# A nanobody against a bacterial cold shock domain

The starting design is a nanobody that lays its three CDR loops and part of its framework against the strands of a bacterial cold shock domain-containing protein. The structures here are predicted, and every effect on binding comes from a calculation on the modelled interface, not from experiment.

Target sequence: MSDRLNGIVKWFSNAKGYGFIQPDEGDDVFVHHADIEMDGYRTLTEGEAVTFELVDNGTKGPRAQAVRRA

Starting nanobody: QVQLVESGGGLVQAGGSLRLSCAASGRTFGIEFMGWFRQAPGKEREFVAAIEFGDGITYYADSVKGRFTISRDNAKNTVYLQMNSLKPEDTAVYYCAAYSPADDDDSDDDFDLYWGQGTQVTVSS

In silico complex, binder last:
């Protein structure tokens, strides 16, 4: 069973390629454009529903990986 | 690595105002953004506001838009959170965060999110 979570994009900087996702449960989580899975330019829109895998990086805090539009 | 120290928290009546400060020191070169998060008792930590270094673009959580303003003093490597029209639901520990290069002198693109120790804001009804 994959450890995928659901969330809503809280904000995403198109210019810099990072932002935050509000998961259904848990702390807001950082997302970088390199971890977005889509064709073409990797970007997200505030309010957009996504799924992702949560990665715990210890003192670096949680990050989202394999982020996909829901 | 970058070190962050928050100040300005305290007890305030509903409808009042507070200004939080976060001073960055140590390895402050290359910070991409700084921002504020908060965690109320028994709740998850949530994003409040951020400001991008360089271009100054700001972001706010919907719950604080129109009431909170993030700003930056480039000369002091300090960001501020002006909190107006405070409500009891704003009661939380407020954490400063910085997205900054990792402690790696090889000039890679590796960045980490660094956190302060937090400052308590309590809004009484």
């Amino acid at each position: 069973m994959s450890d995928r979570l659901n969330g809503i994009v809280k904000w995403f900087s198109n210019a810099k390629g990072y932002g935050f996702i509000q998961p259904d449960e848990g702390d807001d989580v950082f997302v970088h454009h390199a971890d977005i899975e889509m064709d073409g330019y990797r970007t997200l829109t505030e309010g957009e529903a996504v799924t992702f895998e949560l990665v715990d990086n210890g003192t670096k805090g949680p990050r989202a990986q394999a982020v996909r539009r829901a | 690595q970058v070190q962050l120290v928050e100040s300005g928290g305290g007890l305030v009546q509903a409808g009042g105002s507070l200004r939080l400060s976060c001073a960055a020191s140590g390895r402050t070169f290359g910070i991409e953004f700084m921002g504020w998060f908060r965690q109320a008792p028994g709740k998850e930590r949530e994003f409040v506001a951020a400001i991008e270094f360089g271009d100054g673009i700001t972001y706010y959580a919907d719950s604080v838009k129109g009431r909170f303003t993030i700003s930056r003093d480039n000369a002091k490597n300090t960001v501020y959170l002006q909190m107006n029209s405070l409500k009891p639901e704003d009661t939380a520990v407020y954490y400063c965060a910085a997205y900054s290069p990792a402690d790696d002198d090889d000039s890679d693109d590796d960045f980490d999110l660094y956190w302060g120790q937090g400052t308590q804001v309590t809004v009484s009804s």

Numbering runs sequentially along each chain, not by an antibody scheme. Binder F33, F37, F47, Y59, Y99 and L113 cover an aromatic patch formed by target W11, Y18, F20 and F30. Around it, binder E32, E46 and D112 form salt bridges with target K16, K10 and K60, respectively. Each variant is made from the baseline, the best design so far, and compared with it. Edits always refer to the binder.

## CDR1 and CDR3 on the aromatic patch

Q: Binder E32 pairs with target K16 and rests on Y18, while binder Y99 lies against target Y18 and F30. What do E32D and Y99W do together?

A: Computed binding goes down, and the baseline stays. No reliable pose emerges. The larger tryptophan may fit poorly, but this variant cannot separate the edits.

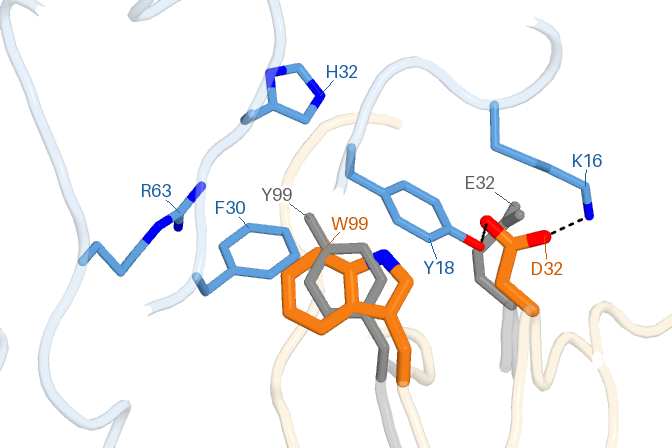
Y99W and E32D near target K16, Y18 and F30, with old side chains gray, new ones orange and target residues blue. In every panel, a dashed line is a polar contact in that particular model; the description keeps to bonds found in a majority of the models.

Q: What if E32D comes with L113Q, replacing a CDR3 leucine that touches target F20?

A: The calculation favors this pair, which becomes the baseline. D32 keeps the salt bridge and adds a hydrogen bond to target Y18. Q113 lies against target K60 and G61 and hydrogen-bonds to the P62 backbone. Binder Y99 shifts from target Y18 to F20, and binder D110 pairs with target R63. Either new hydrogen bond could help, and the earlier drop now seems more likely due to W99.

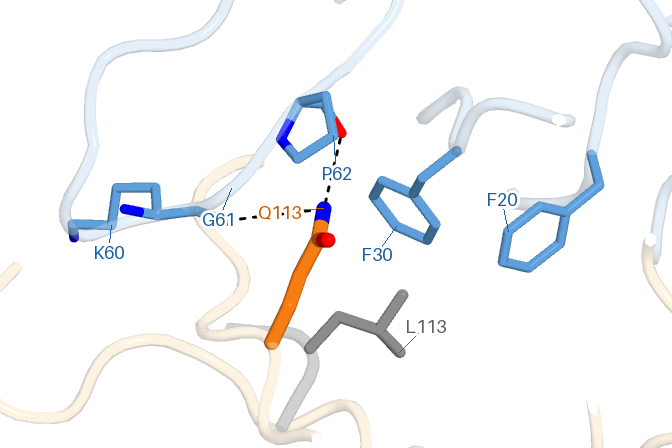
L113Q with target F20, F30, K60, G61 and P62.

Q: Binder F33 now spans target Y18, F20 and F30. How does F33I fare?

A: Computed binding falls sharply, so F33 stays. Isoleucine touches target W11, K16 and Y18 but misses F20 and F30. A shorter, branched side chain probably cannot bridge the patch as a flat ring does.

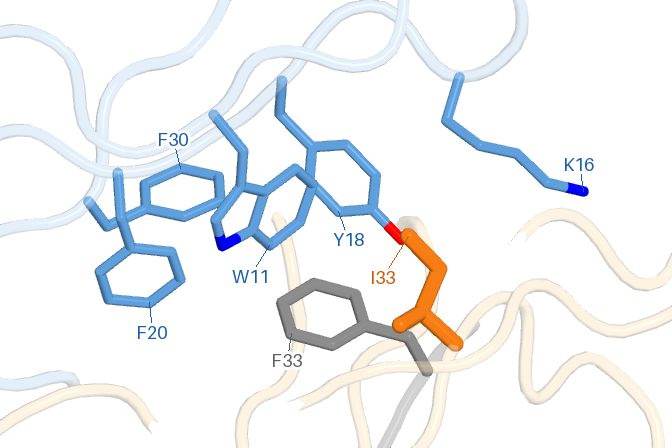
F33I among target W11, K16, Y18, F20 and F30.

## CDR2 beside the target's tryptophan

Q: Binder E52 and Y59 both hydrogen-bond to target S13. E52 also touches target K16, and Y59 rests on W11. What follows from E52I with Y59Q?

A: Computed binding goes up, and both edits are carried forward. I52 retains contact with target K16 and Q59 with W11, though neither bonds to S13. Those hydrogen bonds appear dispensable, but the contacts do not readily explain the gain.

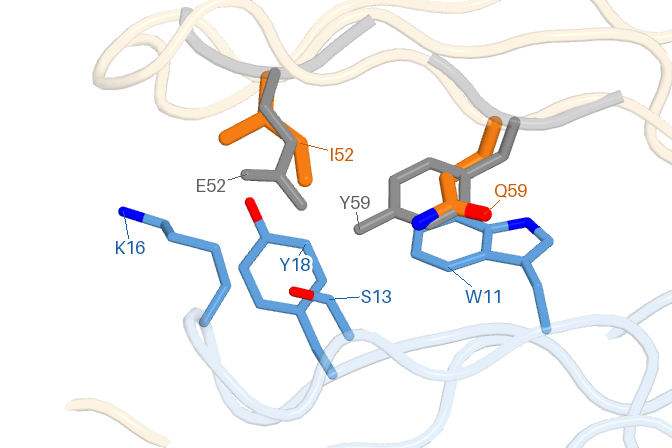
E52I and Y59Q beside target W11, S13, K16 and Y18.

## CDR3 along the edge of the patch

Q: Binder D109 touches target H32 and A34, close to the like-charged D35. Binder F111 contacts target Y18, F30 and H32. What about D109G with F111L?

A: The calculation strongly disfavors the pair, leaving the baseline unchanged. G109 only grazes target H32, and L111 loses it while keeping Y18 and F30. Poorer coverage of the histidine, or a loop loosened by glycine, may outweigh any relief from charge repulsion.

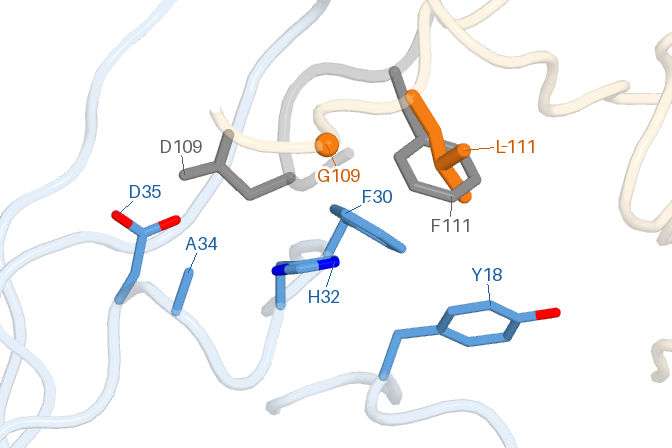
F111L and D109G near target Y18, F30, H32, A34 and D35.

Q: Binder D110 now forms a salt bridge with target K60, and binder Q113 hydrogen-bonds to the backbone of target K60 and P62. What happens with D110Y and Q113A?

A: There is a large drop in computed binding, and neither edit is kept. The model finds no dependable pose. Tyrosine lacks the charge and alanine the amide, so the pair plausibly removes two holds on the same target loop.

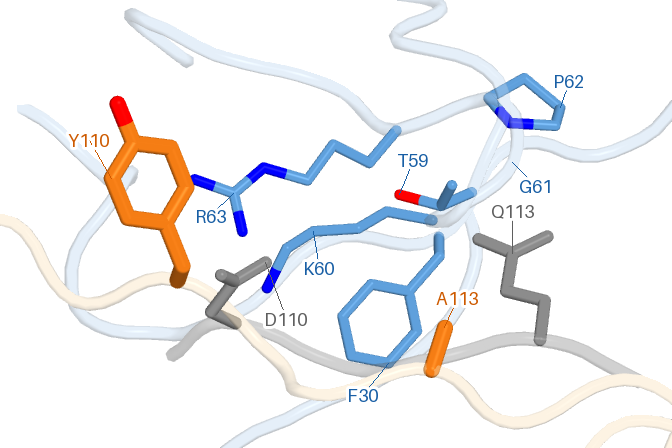
D110Y and Q113A by the target stretch from T59 to R63.

## Contacts with the target's aromatic rings

Q: Binder Q59 touches only target W11. What does the reversal Q59Y do?

A: Computed binding rises, giving a new baseline. Y59 contacts both target W11 and S13, and binder I52 now reaches W11 too. The ring probably offers tryptophan a broader surface. This design differs from the one before the CDR2 edits only by E52I, so that earlier gain can be assigned to isoleucine, whose nonpolar side chain likely suits the aromatic surroundings.

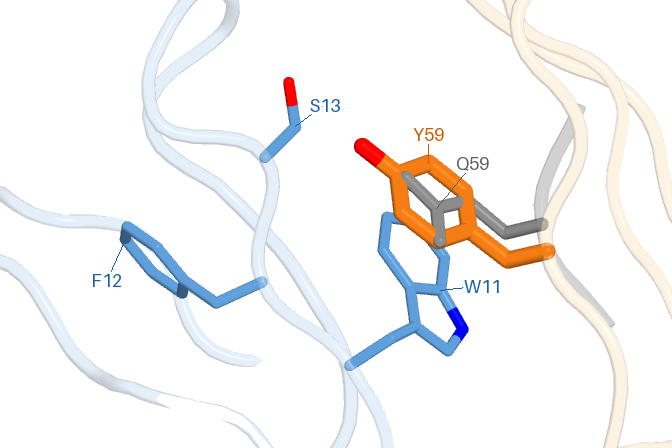
Q59Y next to target W11, F12 and S13.

Q: Binder Y99 sits against target F20 and F30. What is the effect of Y99A?

A: It is heavily disfavored by the calculation and is dropped. Alanine makes no lasting target contact, and binder F33 loses target F30 as well. The tyrosine seems both to fill space and to support neighboring contacts.

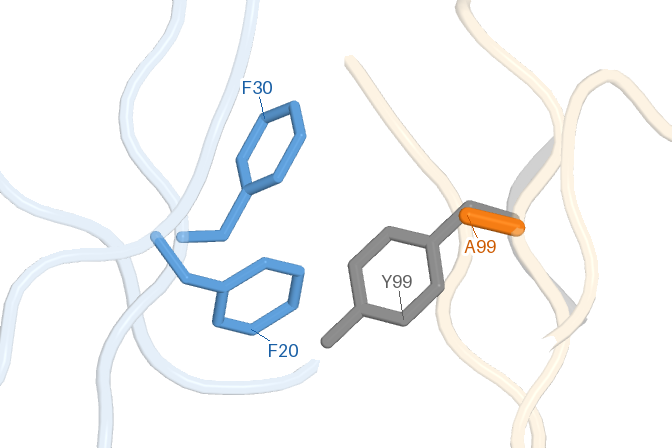
Y99A opposite target F20 and F30.

## CDR2 and CDR3 together

Q: Binder Y59 covers target W11 and S13, while binder Q113 holds the target's K60 to P62 backbone. How do Y59E and Q113F fare?

A: Computed binding goes far down, and the baseline holds. E59 touches only target W11. F113 gives up the loop for target F20 and F30, while binder Y99 loses F20 and binder F33 loses F30. The added ring may compete with those already there, though E59 could also contribute.

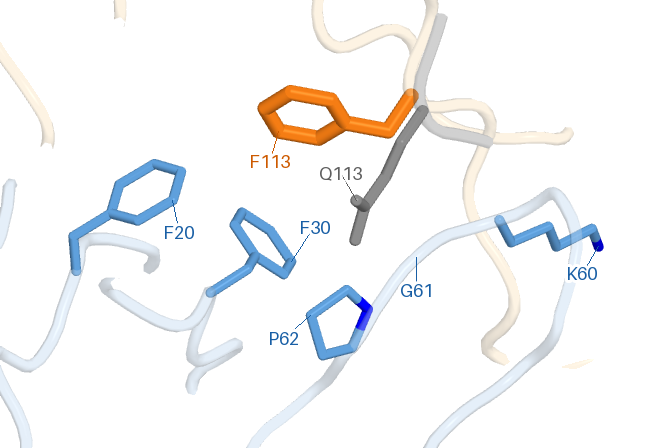
Q113F with target F20, F30, K60, G61 and P62.

Q: What about Y59D with F111L, replacing the rings on target W11 and S13 and on target Y18, F30 and H32?

A: This pair is strongly disfavored in the calculation and set aside. No trustworthy pose is found. Removing aromatic surface at two sites is a plausible cause, with each edit's share unknown.

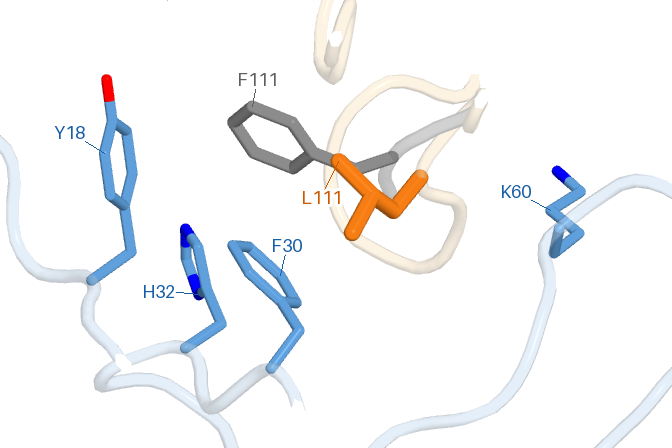
F111L, laid onto the baseline's pose, near target Y18, F30, H32 and K60.

Q: Y59I changes the same CDR2 tyrosine, and D110Q changes the aspartate paired with target K60. What results?

A: Computed binding drops steeply, so both are discarded. I59 keeps target W11 but not S13, and binder I52 loses target W11 and Y18. Neutral Q110 merely brushes target K60 and R63. Weaker packing and the missing salt bridge may both matter.

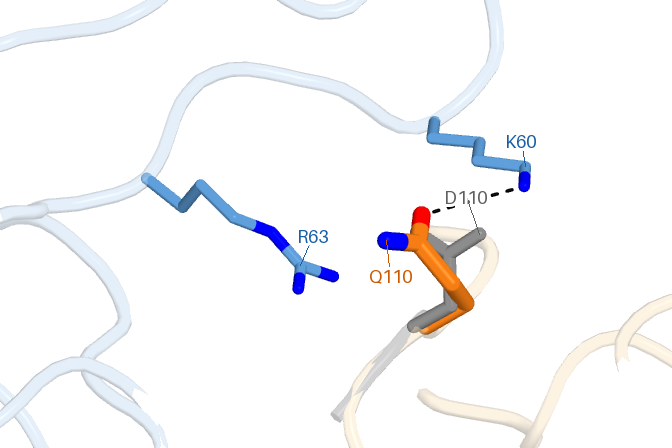
D110Q beside target K60 and R63.

Q: Binder I52 now touches target W11, K16 and Y18, beside Y59 on target W11 and S13. What do I52F and Y59R do?

A: The calculation disfavors them, and the baseline is retained. F52 reaches the same residues as isoleucine, while R59 touches only target W11. Binder D32 loses its salt bridge to target K16, and binder F33 loses target F30. Extra bulk at 52 or the change at 59 may shift the fit.

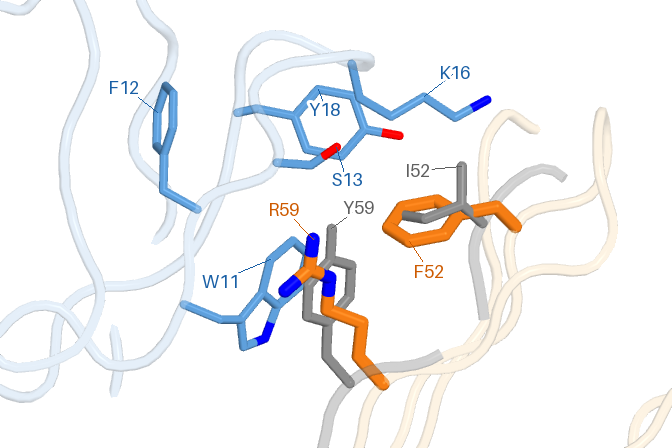
I52F and Y59R around target W11, S13, K16 and Y18.

## Across the three binder loops

Q: What does F33V do to the CDR1 ring that spans target Y18, F20 and F30?

A: Computed binding is much lower, and F33 remains. The pose becomes uncertain. Like isoleucine, valine is probably too short to span these rings, so hydrophobicity alone seems insufficient.

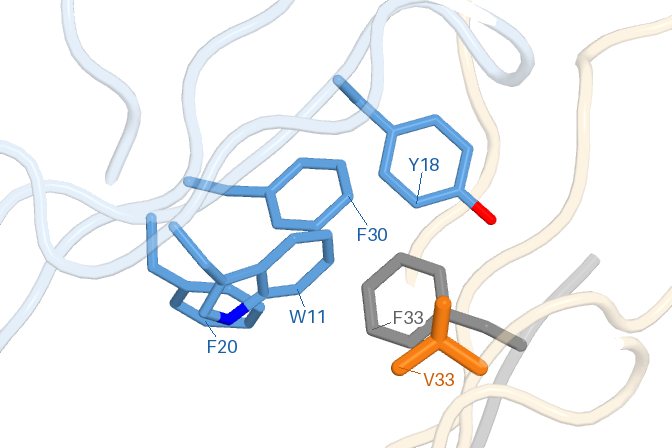
F33V facing target W11, Y18, F20 and F30.

Q: Binder D112 now makes only glancing contact with target T59 and K60. How does D112Y fare?

A: The calculation disfavors it by a wide margin, so it is not kept. No convincing pose results, and the old contacts do not explain why. The aspartate might shape CDR3 or supply useful charge near the target's lysine.

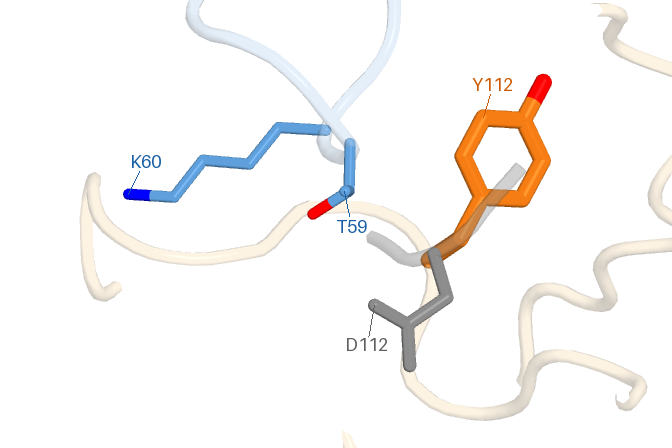
D112Y near target T59 and K60.

Q: Binder Y99 contacts target F20 and F30, and binder D109 contacts target H32 and A34 near D35. What happens with Y99N and D109N?

A: Computed binding goes down greatly, with no change of baseline. The model cannot settle on a pose. Given the Y99A result, losing the ring could be enough, and the effect of N109 remains unknown.

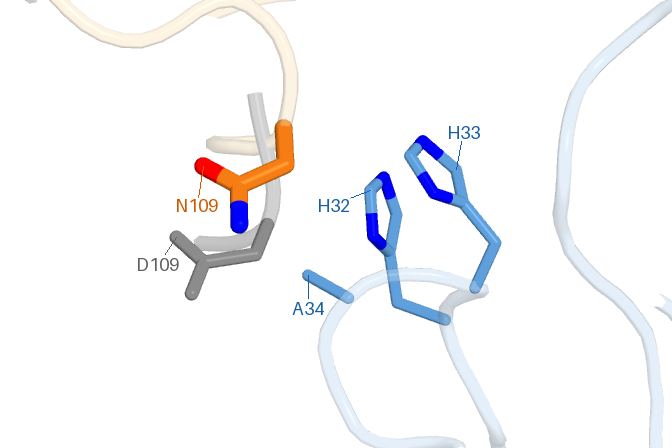
D109N by target H32, H33 and A34.

Q: What does Y59M do alone, at the tyrosine lying on target W11 and S13?

A: Computed binding declines, and tyrosine stays. Methionine touches target W11 but not S13, and binder I52 loses target W11 and Y18. As with glutamine, a flexible chain seems to fill this site less well than a ring.

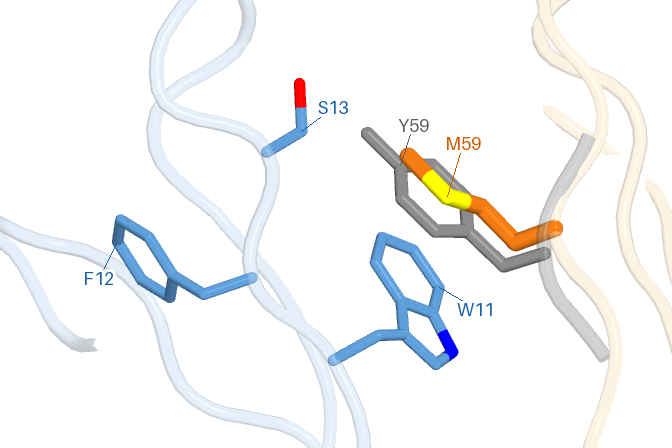
Y59M beside target W11, F12 and S13.

## CDR3 at the target's histidine

Q: Binder D108 hydrogen-bonds through its backbone to target H32. What is the effect of D108A?

A: Computed binding is about the same, and the baseline stands. A108 keeps the bond, which likely explains the tolerance, since the bond needs no particular side chain. Binder D109 gains a salt bridge to target R63, while binder I52 loses target W11.

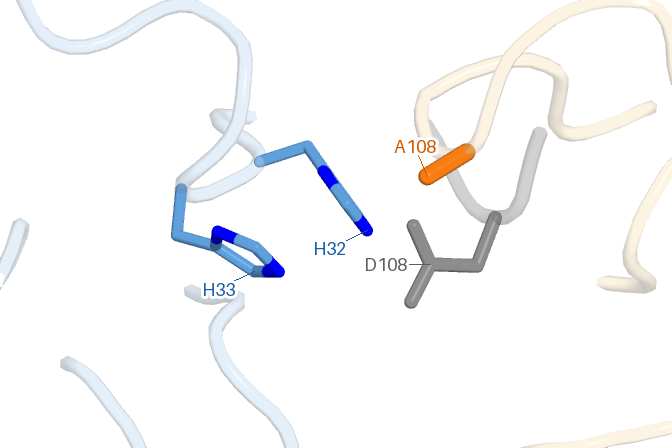
D108A next to target H32 and H33.

Q: Binder F111 rests on target Y18, F30 and H32. What does F111Y do?

A: The calculation shows little difference, so F111 is retained. Tyrosine touches the same residues, although binder I52 again loses target W11. The ring appears to do the work, with no evident benefit from the hydroxyl.

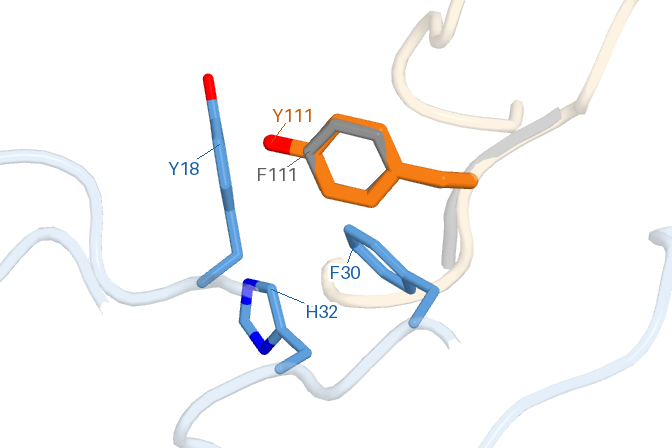
F111Y against target Y18, F30 and H32.

## The whole interface

The best design carries E32D, E52I and L113Q. Its computed binding is far above that of the start, and its interface is predicted with confidence.

Final nanobody: QVQLVESGGGLVQAGGSLRLSCAASGRTFGIDFMGWFRQAPGKEREFVAAIIFGDGITYYADSVKGRFTISRDNAKNTVYLQMNSLKPEDTAVYYCAAYSPADDDDSDDDFDQYWGQGTQVTVSS

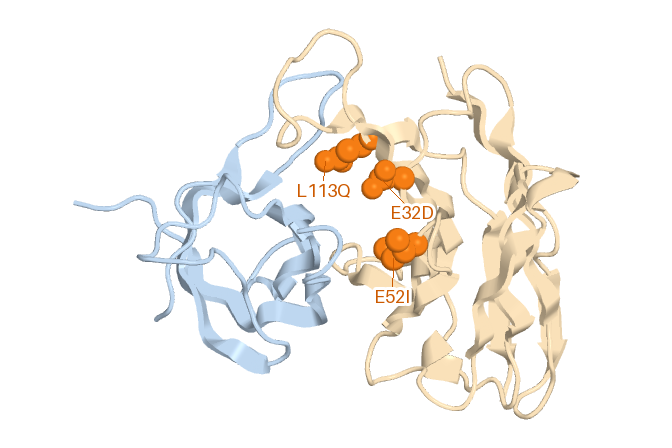
The final complex, with the target pale blue, the binder pale orange and side chains that differ from the start as orange spheres.

The predictions favor aromatic cover for the target's aromatic patch: binder F33 across target Y18, F20 and F30, Y99 on F20 and F30, and Y59 on W11 and S13. Binder position 111 accepts phenylalanine or tyrosine, and position 52 prefers isoleucine to glutamate.

At the rim, the favored design pairs binder D32 with target K16, D110 with target K60, and Q113 with the target's loop backbone, although these residues were only edited in pairs. Binder position 108 tolerates alanine. The framework contacts, including binder F37 and F47, were never varied.

The calculations argue against shrinking the rings at binder positions 33, 59 and 99, and against tyrosine in place of D112. Pairs of edits that put leucine at 111, removed the charge at 110, or added aromatic bulk at 52, 99 or 113 were also disfavored.